The target is bacterial 6-carboxy-5,6,7,8-tetrahydropterin synthase.

Target sequence: MYRLGMRRKFSARHHLIGGDWGDENVEHSHNYQLELILEKKELDQHGFLVDIVEVEHHLDEVTAVFQGQYLNTLAAFEGINPSIERLANVIHDIFTKRLESFQLEALTVTIWEDDIAWTSYRATL

Starting nanobody, numbered sequentially along the chain: QVQLQESGGGLVQAGGSLRLSCAASGHTGSILSMGWFRQAPGKEREFVGAIFLFRDSASYADSVKDRFTISRDNAKNTVYLEMNNLKPEDTAVYYCAATVLLPAILSNPDSYQYWGQGTQVTVSS

All structures and binding effects described here were computed, and none was measured.

The first trial changed the nanobody's Arg55 to Gly in CDR2 and Ala104 to Pro in CDR3, and was predicted to diminish binding sharply. Arg55 had formed a salt bridge with target Asp93, hydrogen-bonded to Asn89 and rested against Val90, while Ala104 only grazed a target loop. The variant could not be placed reliably. Losing the arginine is a plausible cause, though proline may also have distorted CDR3. The starting design remained the template, meaning the best design so far.

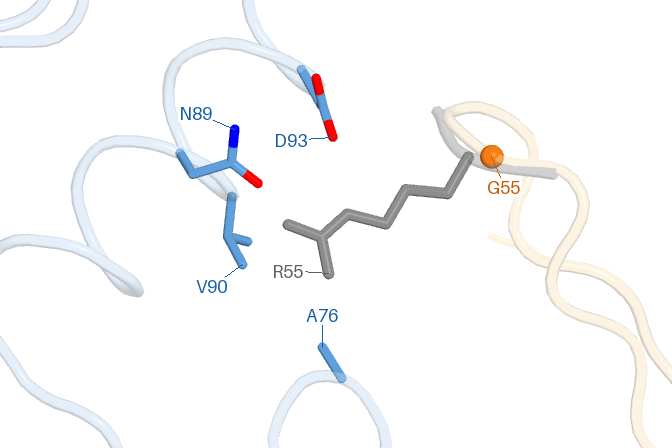
Arg55 to Gly overlaid on the template's pose, with the old side chain gray, the new residue orange and target Ala76, Asn89, Val90 and Asp93 blue. The close-ups each come from a single predicted structure, whose polar contacts are dashed; the text follows the consensus of the predictions, so the two can differ.

Trial 2 combined Gly29 to Ser, Ser30 to Gly, Phe54 to Tyr and Leu102 to Arg. The modelled interface deteriorated severely, leaving no dependable pose. CDR3's Leu102 had sat against the target's hydrophobic Val65, Phe66 and Leu74, where burying a charge would probably be costly. The two CDR1 substitutions, or the added hydroxyl near target Asp93 and Ile94, could also have contributed.

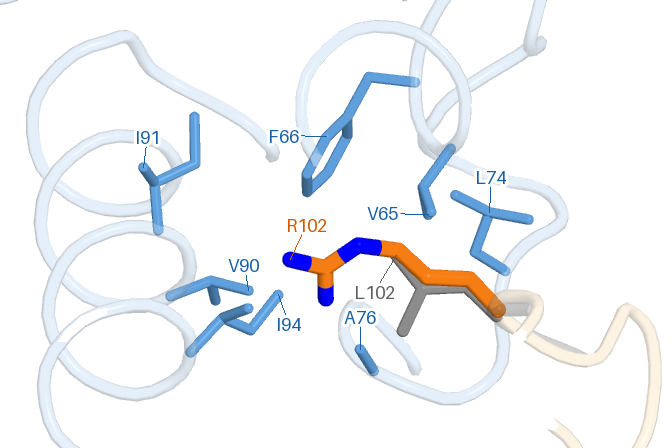
Leu102 to Arg overlaid on the template's pose, among target residues including Val65, Phe66 and Leu74.

In trial 3, Ser57 to Pro in CDR2 was predicted to boost binding and became part of the template. Neither residue kept contact with the target, but the binder's Ala104 gained a backbone hydrogen bond to target Ala75. Proline restricts the backbone, so it may have helped indirectly by steadying CDR2.

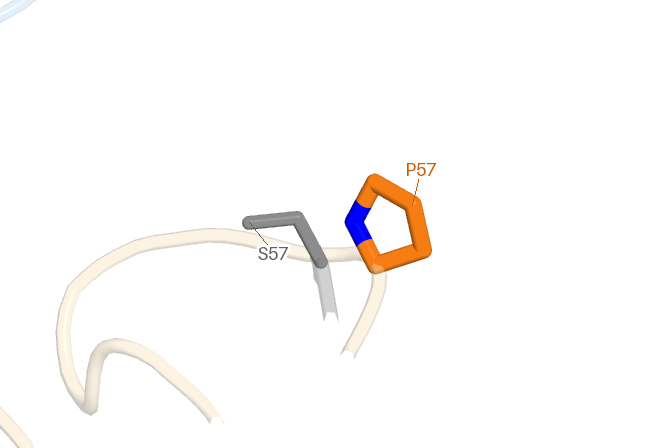
Ser57 to Pro, with no target residue near enough to draw.

With Gly29 to Tyr in trial 4, the modelled interface deteriorated, and the template was kept. This CDR1 glycine had only brushed target Lys97 and Arg98, whereas tyrosine lay against His58 and Arg98. The added contact does not explain the loss.

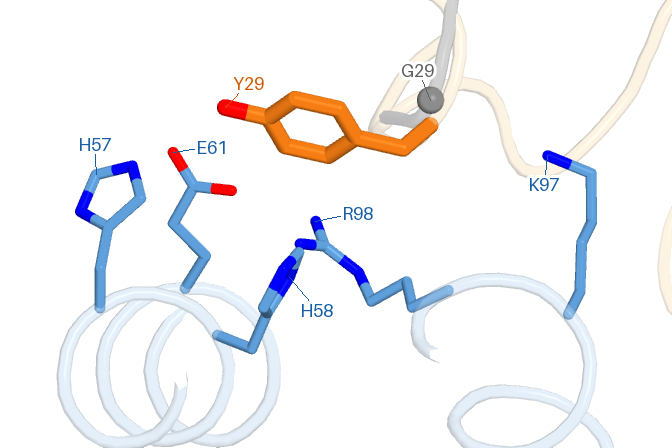
Gly29 to Tyr beside target His57, His58, Glu61, Lys97 and Arg98.

Trial 5 joined Gly29 to Tyr with Ala104 to Thr, Ile105 to Lys and Pro109 to Glu. The modelled interface improved, and all four were carried forward. Tyr29 again met target His58 and Arg98. In CDR3, Thr104 kept the backbone bond to target Ala75 and added packing against Thr73, Lys105 brushed Ala75, and Glu109 made no lasting contact. Since Tyr29 alone had been unfavorable, the CDR3 substitutions probably made the difference, although none was isolated.

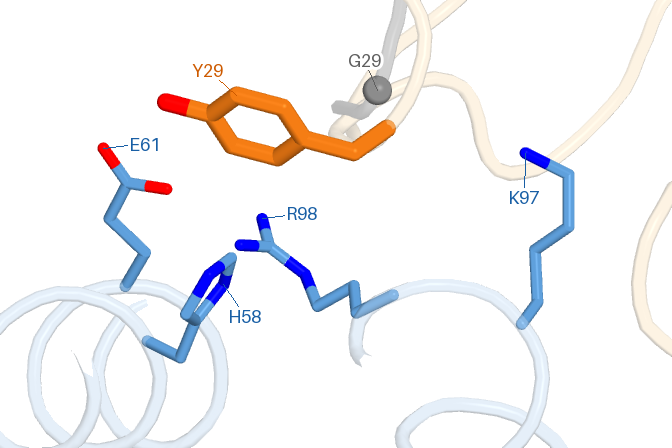
Gly29 to Tyr with target His58, Glu61, Lys97 and Arg98.

Trial 6 made Thr28 to Asp, Phe52 to Val, Arg55 to Lys and Lys105 to Trp, which together were predicted to diminish binding greatly. No convincing pose emerged. Phe52 in CDR2 had covered target Ala75 and Ala76, which valine may be too short to do. Lysine keeps Arg55's charge but lacks the branched guanidinium group suited to engaging target Asn89 and Asp93 together. The other two positions had made only light contact.

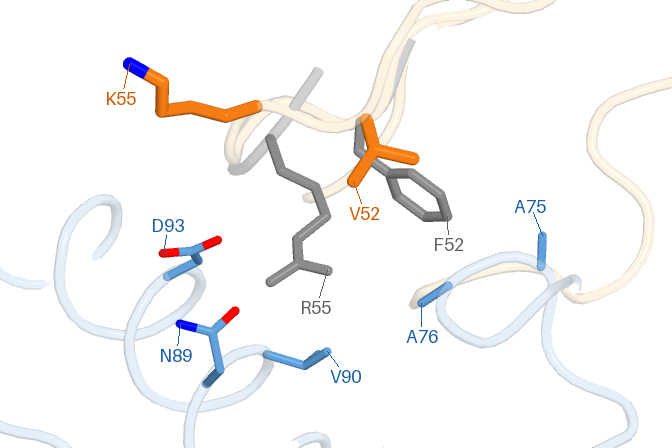
Arg55 to Lys and Phe52 to Val overlaid on the template's pose, with target Ala75, Ala76, Asn89, Val90 and Asp93.

Arg55 to Gly, Asp56 to Pro, Thr104 to Ala and Ser111 to Asp followed in trial 7, and the modelled interface deteriorated badly. Gly55 merely grazed target Asp93, with the salt bridge and hydrogen bond gone. Ala104 lost the packing on target Thr73, and the binder's Leu53 came off target Lys97. New contacts, from binder Phe54 to target Ala76 and Val90 and from binder Asn77 to target Lys97, evidently did not compensate.

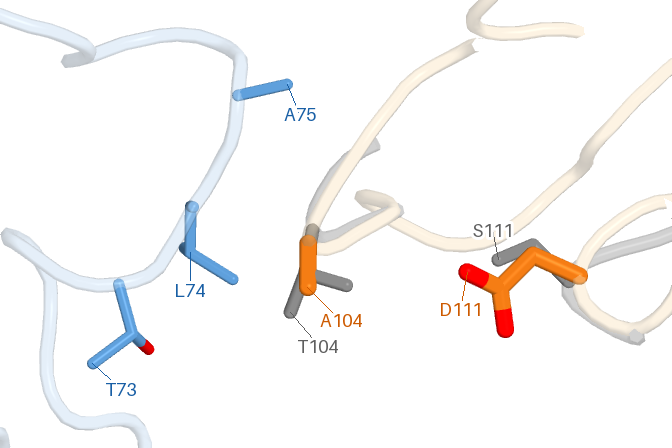
Thr104 to Ala and Ser111 to Asp, with target Thr73, Leu74 and Ala75.

Trial 8, Leu106 to Phe in CDR3, left predicted binding essentially unchanged and was not adopted. The ring made fuller contact with target Ala75 than leucine had, apparently to little effect.

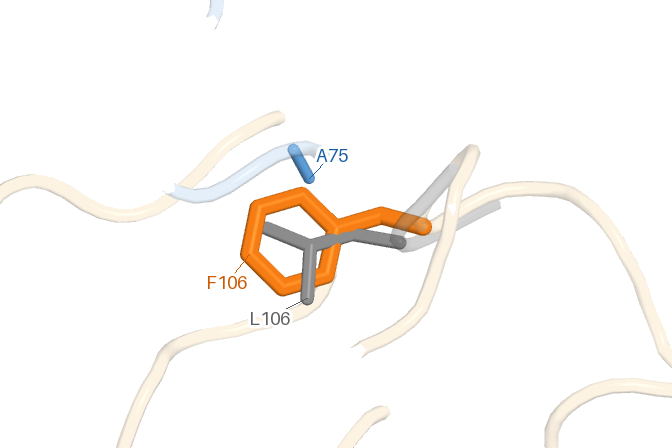
Leu106 to Phe next to target Ala75.

Trial 9 brought Tyr29 to Glu, Leu32 to Arg, Phe54 to His and Pro103 to Ile. The set was predicted to diminish binding steeply, and its pose was uncertain. Leu32 had rested on target Val65 and Ile94, and Phe54 on Asp93 and Ile94, so more polar replacements plausibly spoiled the hydrophobic cover over Ile94. The ring facing target His58 and Arg98 was removed too.

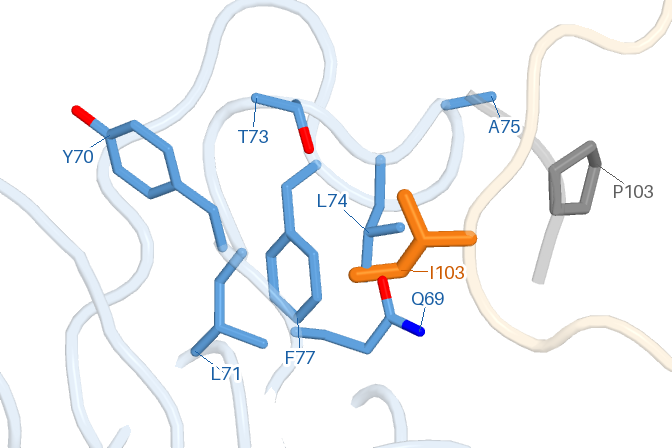
Pro103 to Ile overlaid on the template's pose, near target residues including Gln69, Thr73, Leu74 and Ala75.

In trial 10, Ser30 to Asp in CDR1 was predicted to diminish binding and was dropped. Serine had lightly touched target Arg98. Aspartate formed a salt bridge with it but also came close to target Glu61, and that repulsion may have outweighed the gain.

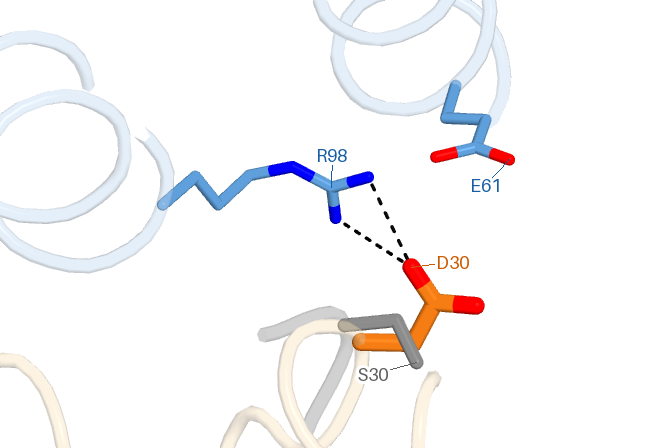
Ser30 to Asp with target Glu61 and Arg98.

Trial 11 paired Pro103 to Ile with Leu106 to Phe, and the modelled interface improved, giving a new template. Ile103 kept proline's backbone hydrogen bond to target Ala75, while position 106 only skimmed Ala75 before and after. Phe106 alone had been neutral, which points to Ile103 or the combination, but the contacts do not show why.

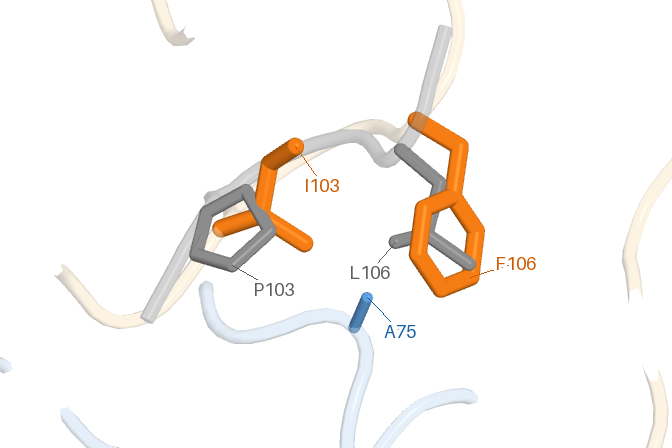
Pro103 to Ile and Leu106 to Phe beside target Ala75.

After Asp56 to Pro in trial 12, the modelled interface held level and the template stayed. Neither residue at this CDR2 position engaged the target steadily, which fits the lack of effect.

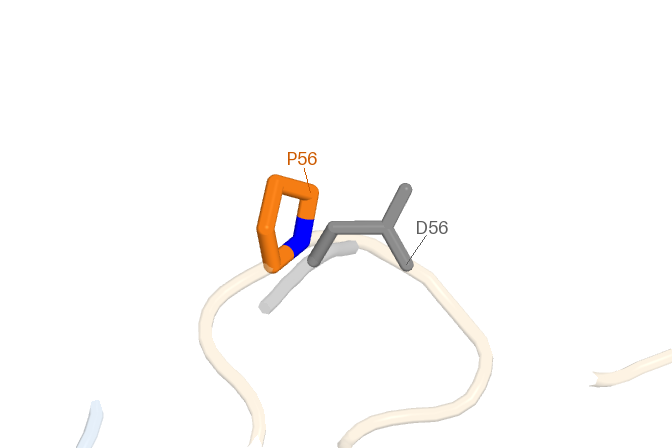
Asp56 to Pro, with no target residue within drawing range.

Trial 13 tried Tyr29 to His and Ile31 to Val, with no appreciable change in predicted binding, and neither was kept. Histidine still lay against target His58 but no longer against Arg98, suggesting that the latter contact is dispensable. Val31 grazed target Lys97 just as isoleucine had.

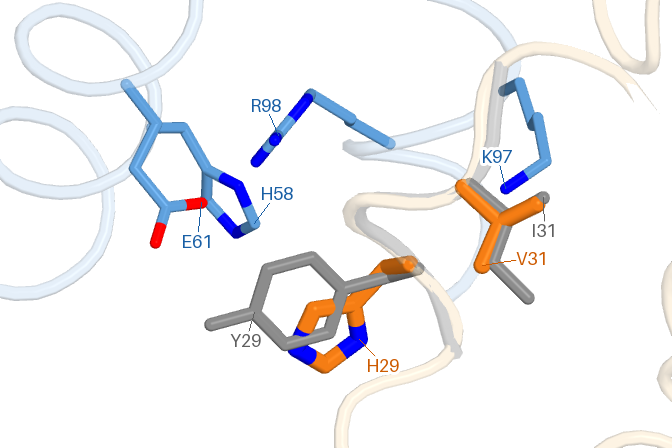
Tyr29 to His and Ile31 to Val with target His58, Glu61, Lys97 and Arg98.

Tyr29 to Met, Ile31 to Thr, Phe54 to Leu and Leu102 to Ile made up trial 14. The modelled interface deteriorated drastically, with no trustworthy placement. Positions 54 and 102 stayed hydrophobic, so shape may matter: leucine lacks the flat ring that lay on target Asp93 and Ile94, and isoleucine's earlier branching could fit poorly against Val65, Phe66 and Leu74. The CDR1 substitutions cannot be excluded, however.

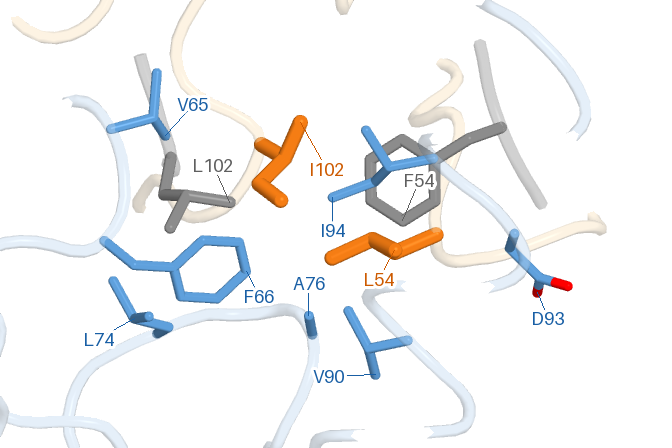
Leu102 to Ile and Phe54 to Leu overlaid on the template's pose, with target residues including Val65, Phe66, Leu74, Asp93 and Ile94.

Trial 15 combined Phe52 to Leu, Phe54 to Trp, Val100 to Phe and Thr104 to Val, and was predicted to diminish binding heavily. Its pose was unreliable. Leucine removed the ring over target Ala75 and Ala76, and valine removed a hydroxyl beside Thr73. The larger residues at 54 and 100 may also have crowded target Ile94 and Val65.

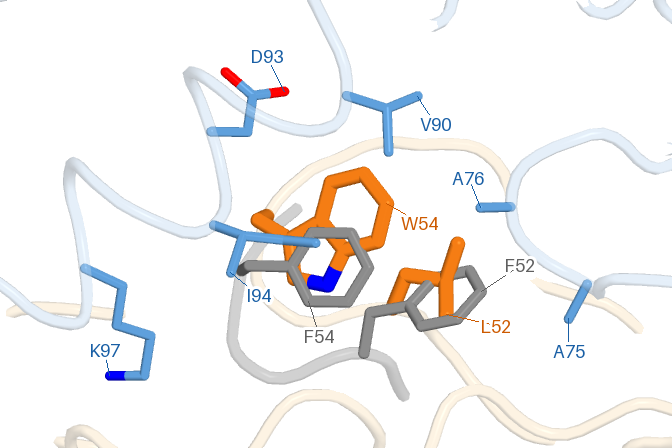
Phe54 to Trp and Phe52 to Leu with target Ala75, Ala76, Val90, Asp93, Ile94 and Lys97.

With Ile31 to Asp and Phe52 to Leu in trial 16, the modelled interface deteriorated severely and no clear pose remained. Ile31 had only brushed target Lys97, whereas Phe52 packed against Ala75 and Ala76. Every variant lacking Phe52 fared far worse, which suggests the ring matters, though it was never replaced alone and the new charge at 31 could share the blame.

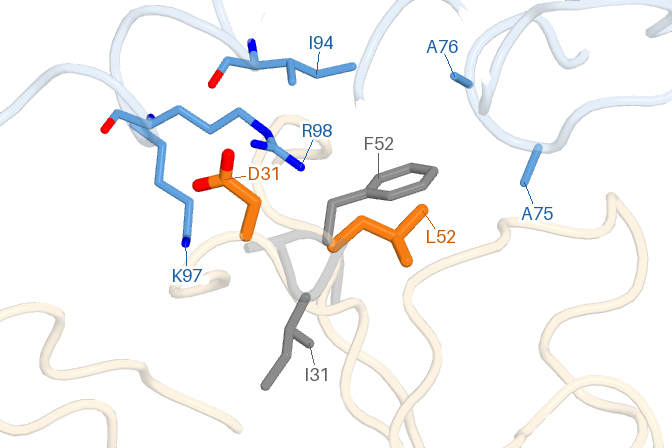
Phe52 to Leu and Ile31 to Asp overlaid on the template's pose, with target Ala75, Ala76, Ile94, Lys97 and Arg98.

Trial 17 changed Tyr29 to Ser and Leu53 to Tyr. Predicted binding stayed about the same, so the template was retained. Serine kept only faint contact with target His58 and Arg98. Tyr53 leaned on target Lys97 as leucine had, now joined by the binder's Asn74. Either both substitutions were tolerated or their effects cancelled.

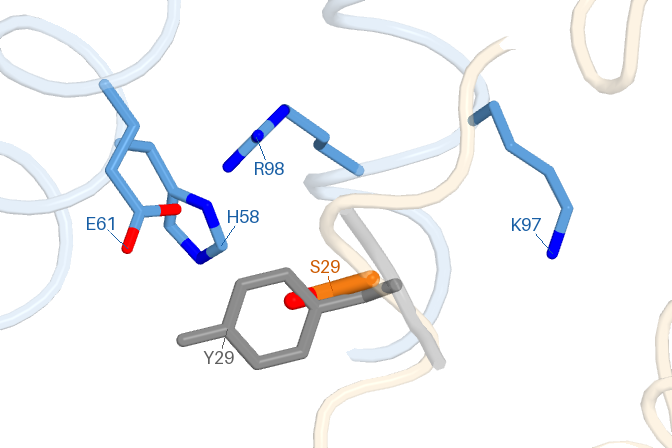
Tyr29 to Ser beside target His58, Glu61, Lys97 and Arg98.

The best design overall came from trial 11. It carried Gly29 to Tyr, Ser57 to Pro, Pro103 to Ile, Ala104 to Thr, Ile105 to Lys, Leu106 to Phe and Pro109 to Glu. Its interface was modelled with confidence and was greatly improved over the start.

Final sequence: QVQLQESGGGLVQAGGSLRLSCAASGHTYSILSMGWFRQAPGKEREFVGAIFLFRDPASYADSVKDRFTISRDNAKNTVYLEMNNLKPEDTAVYYCAATVLLITKFSNEDSYQYWGQGTQVTVSS

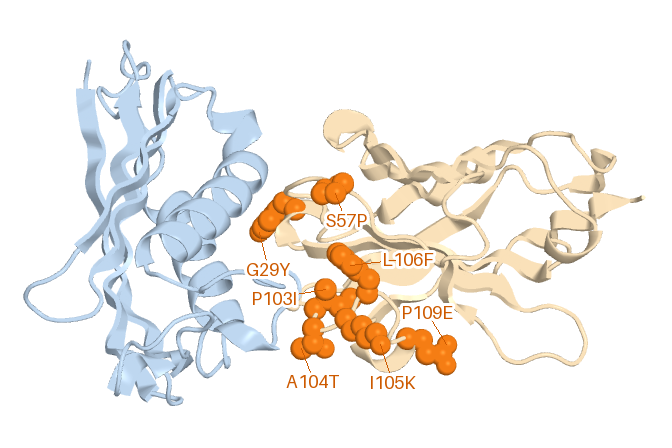
The whole final complex, with the target pale blue, the binder pale orange and side chains that differ from the start as orange spheres.

Against this target, the predictions favor a hydrophobic center with a polar anchor. That means Phe52 over target Ala75 and Ala76, Phe54 and Leu32 on target Ile94, Leu102 against target Val65, Phe66 and Leu74, and Arg55 reaching target Asn89 and Asp93. Support for these comes from their contacts and from grouped substitutions, so their individual weights are uncertain.

The models also favor a CDR3 backbone hydrogen-bonded to target Ala75, with Ile at 103 and Thr104 against target Thr73, plus proline at 57 away from the interface. The rim looks more forgiving: position 29 accepted Tyr, His or Ser near target His58, depending on the accompanying substitutions, and position 53 accepted Leu or Tyr against target Lys97. The predictions argue against putting charge in the hydrophobic center, reshaping its side chains, replacing Arg55, or placing an acid at 30 beside target Glu61.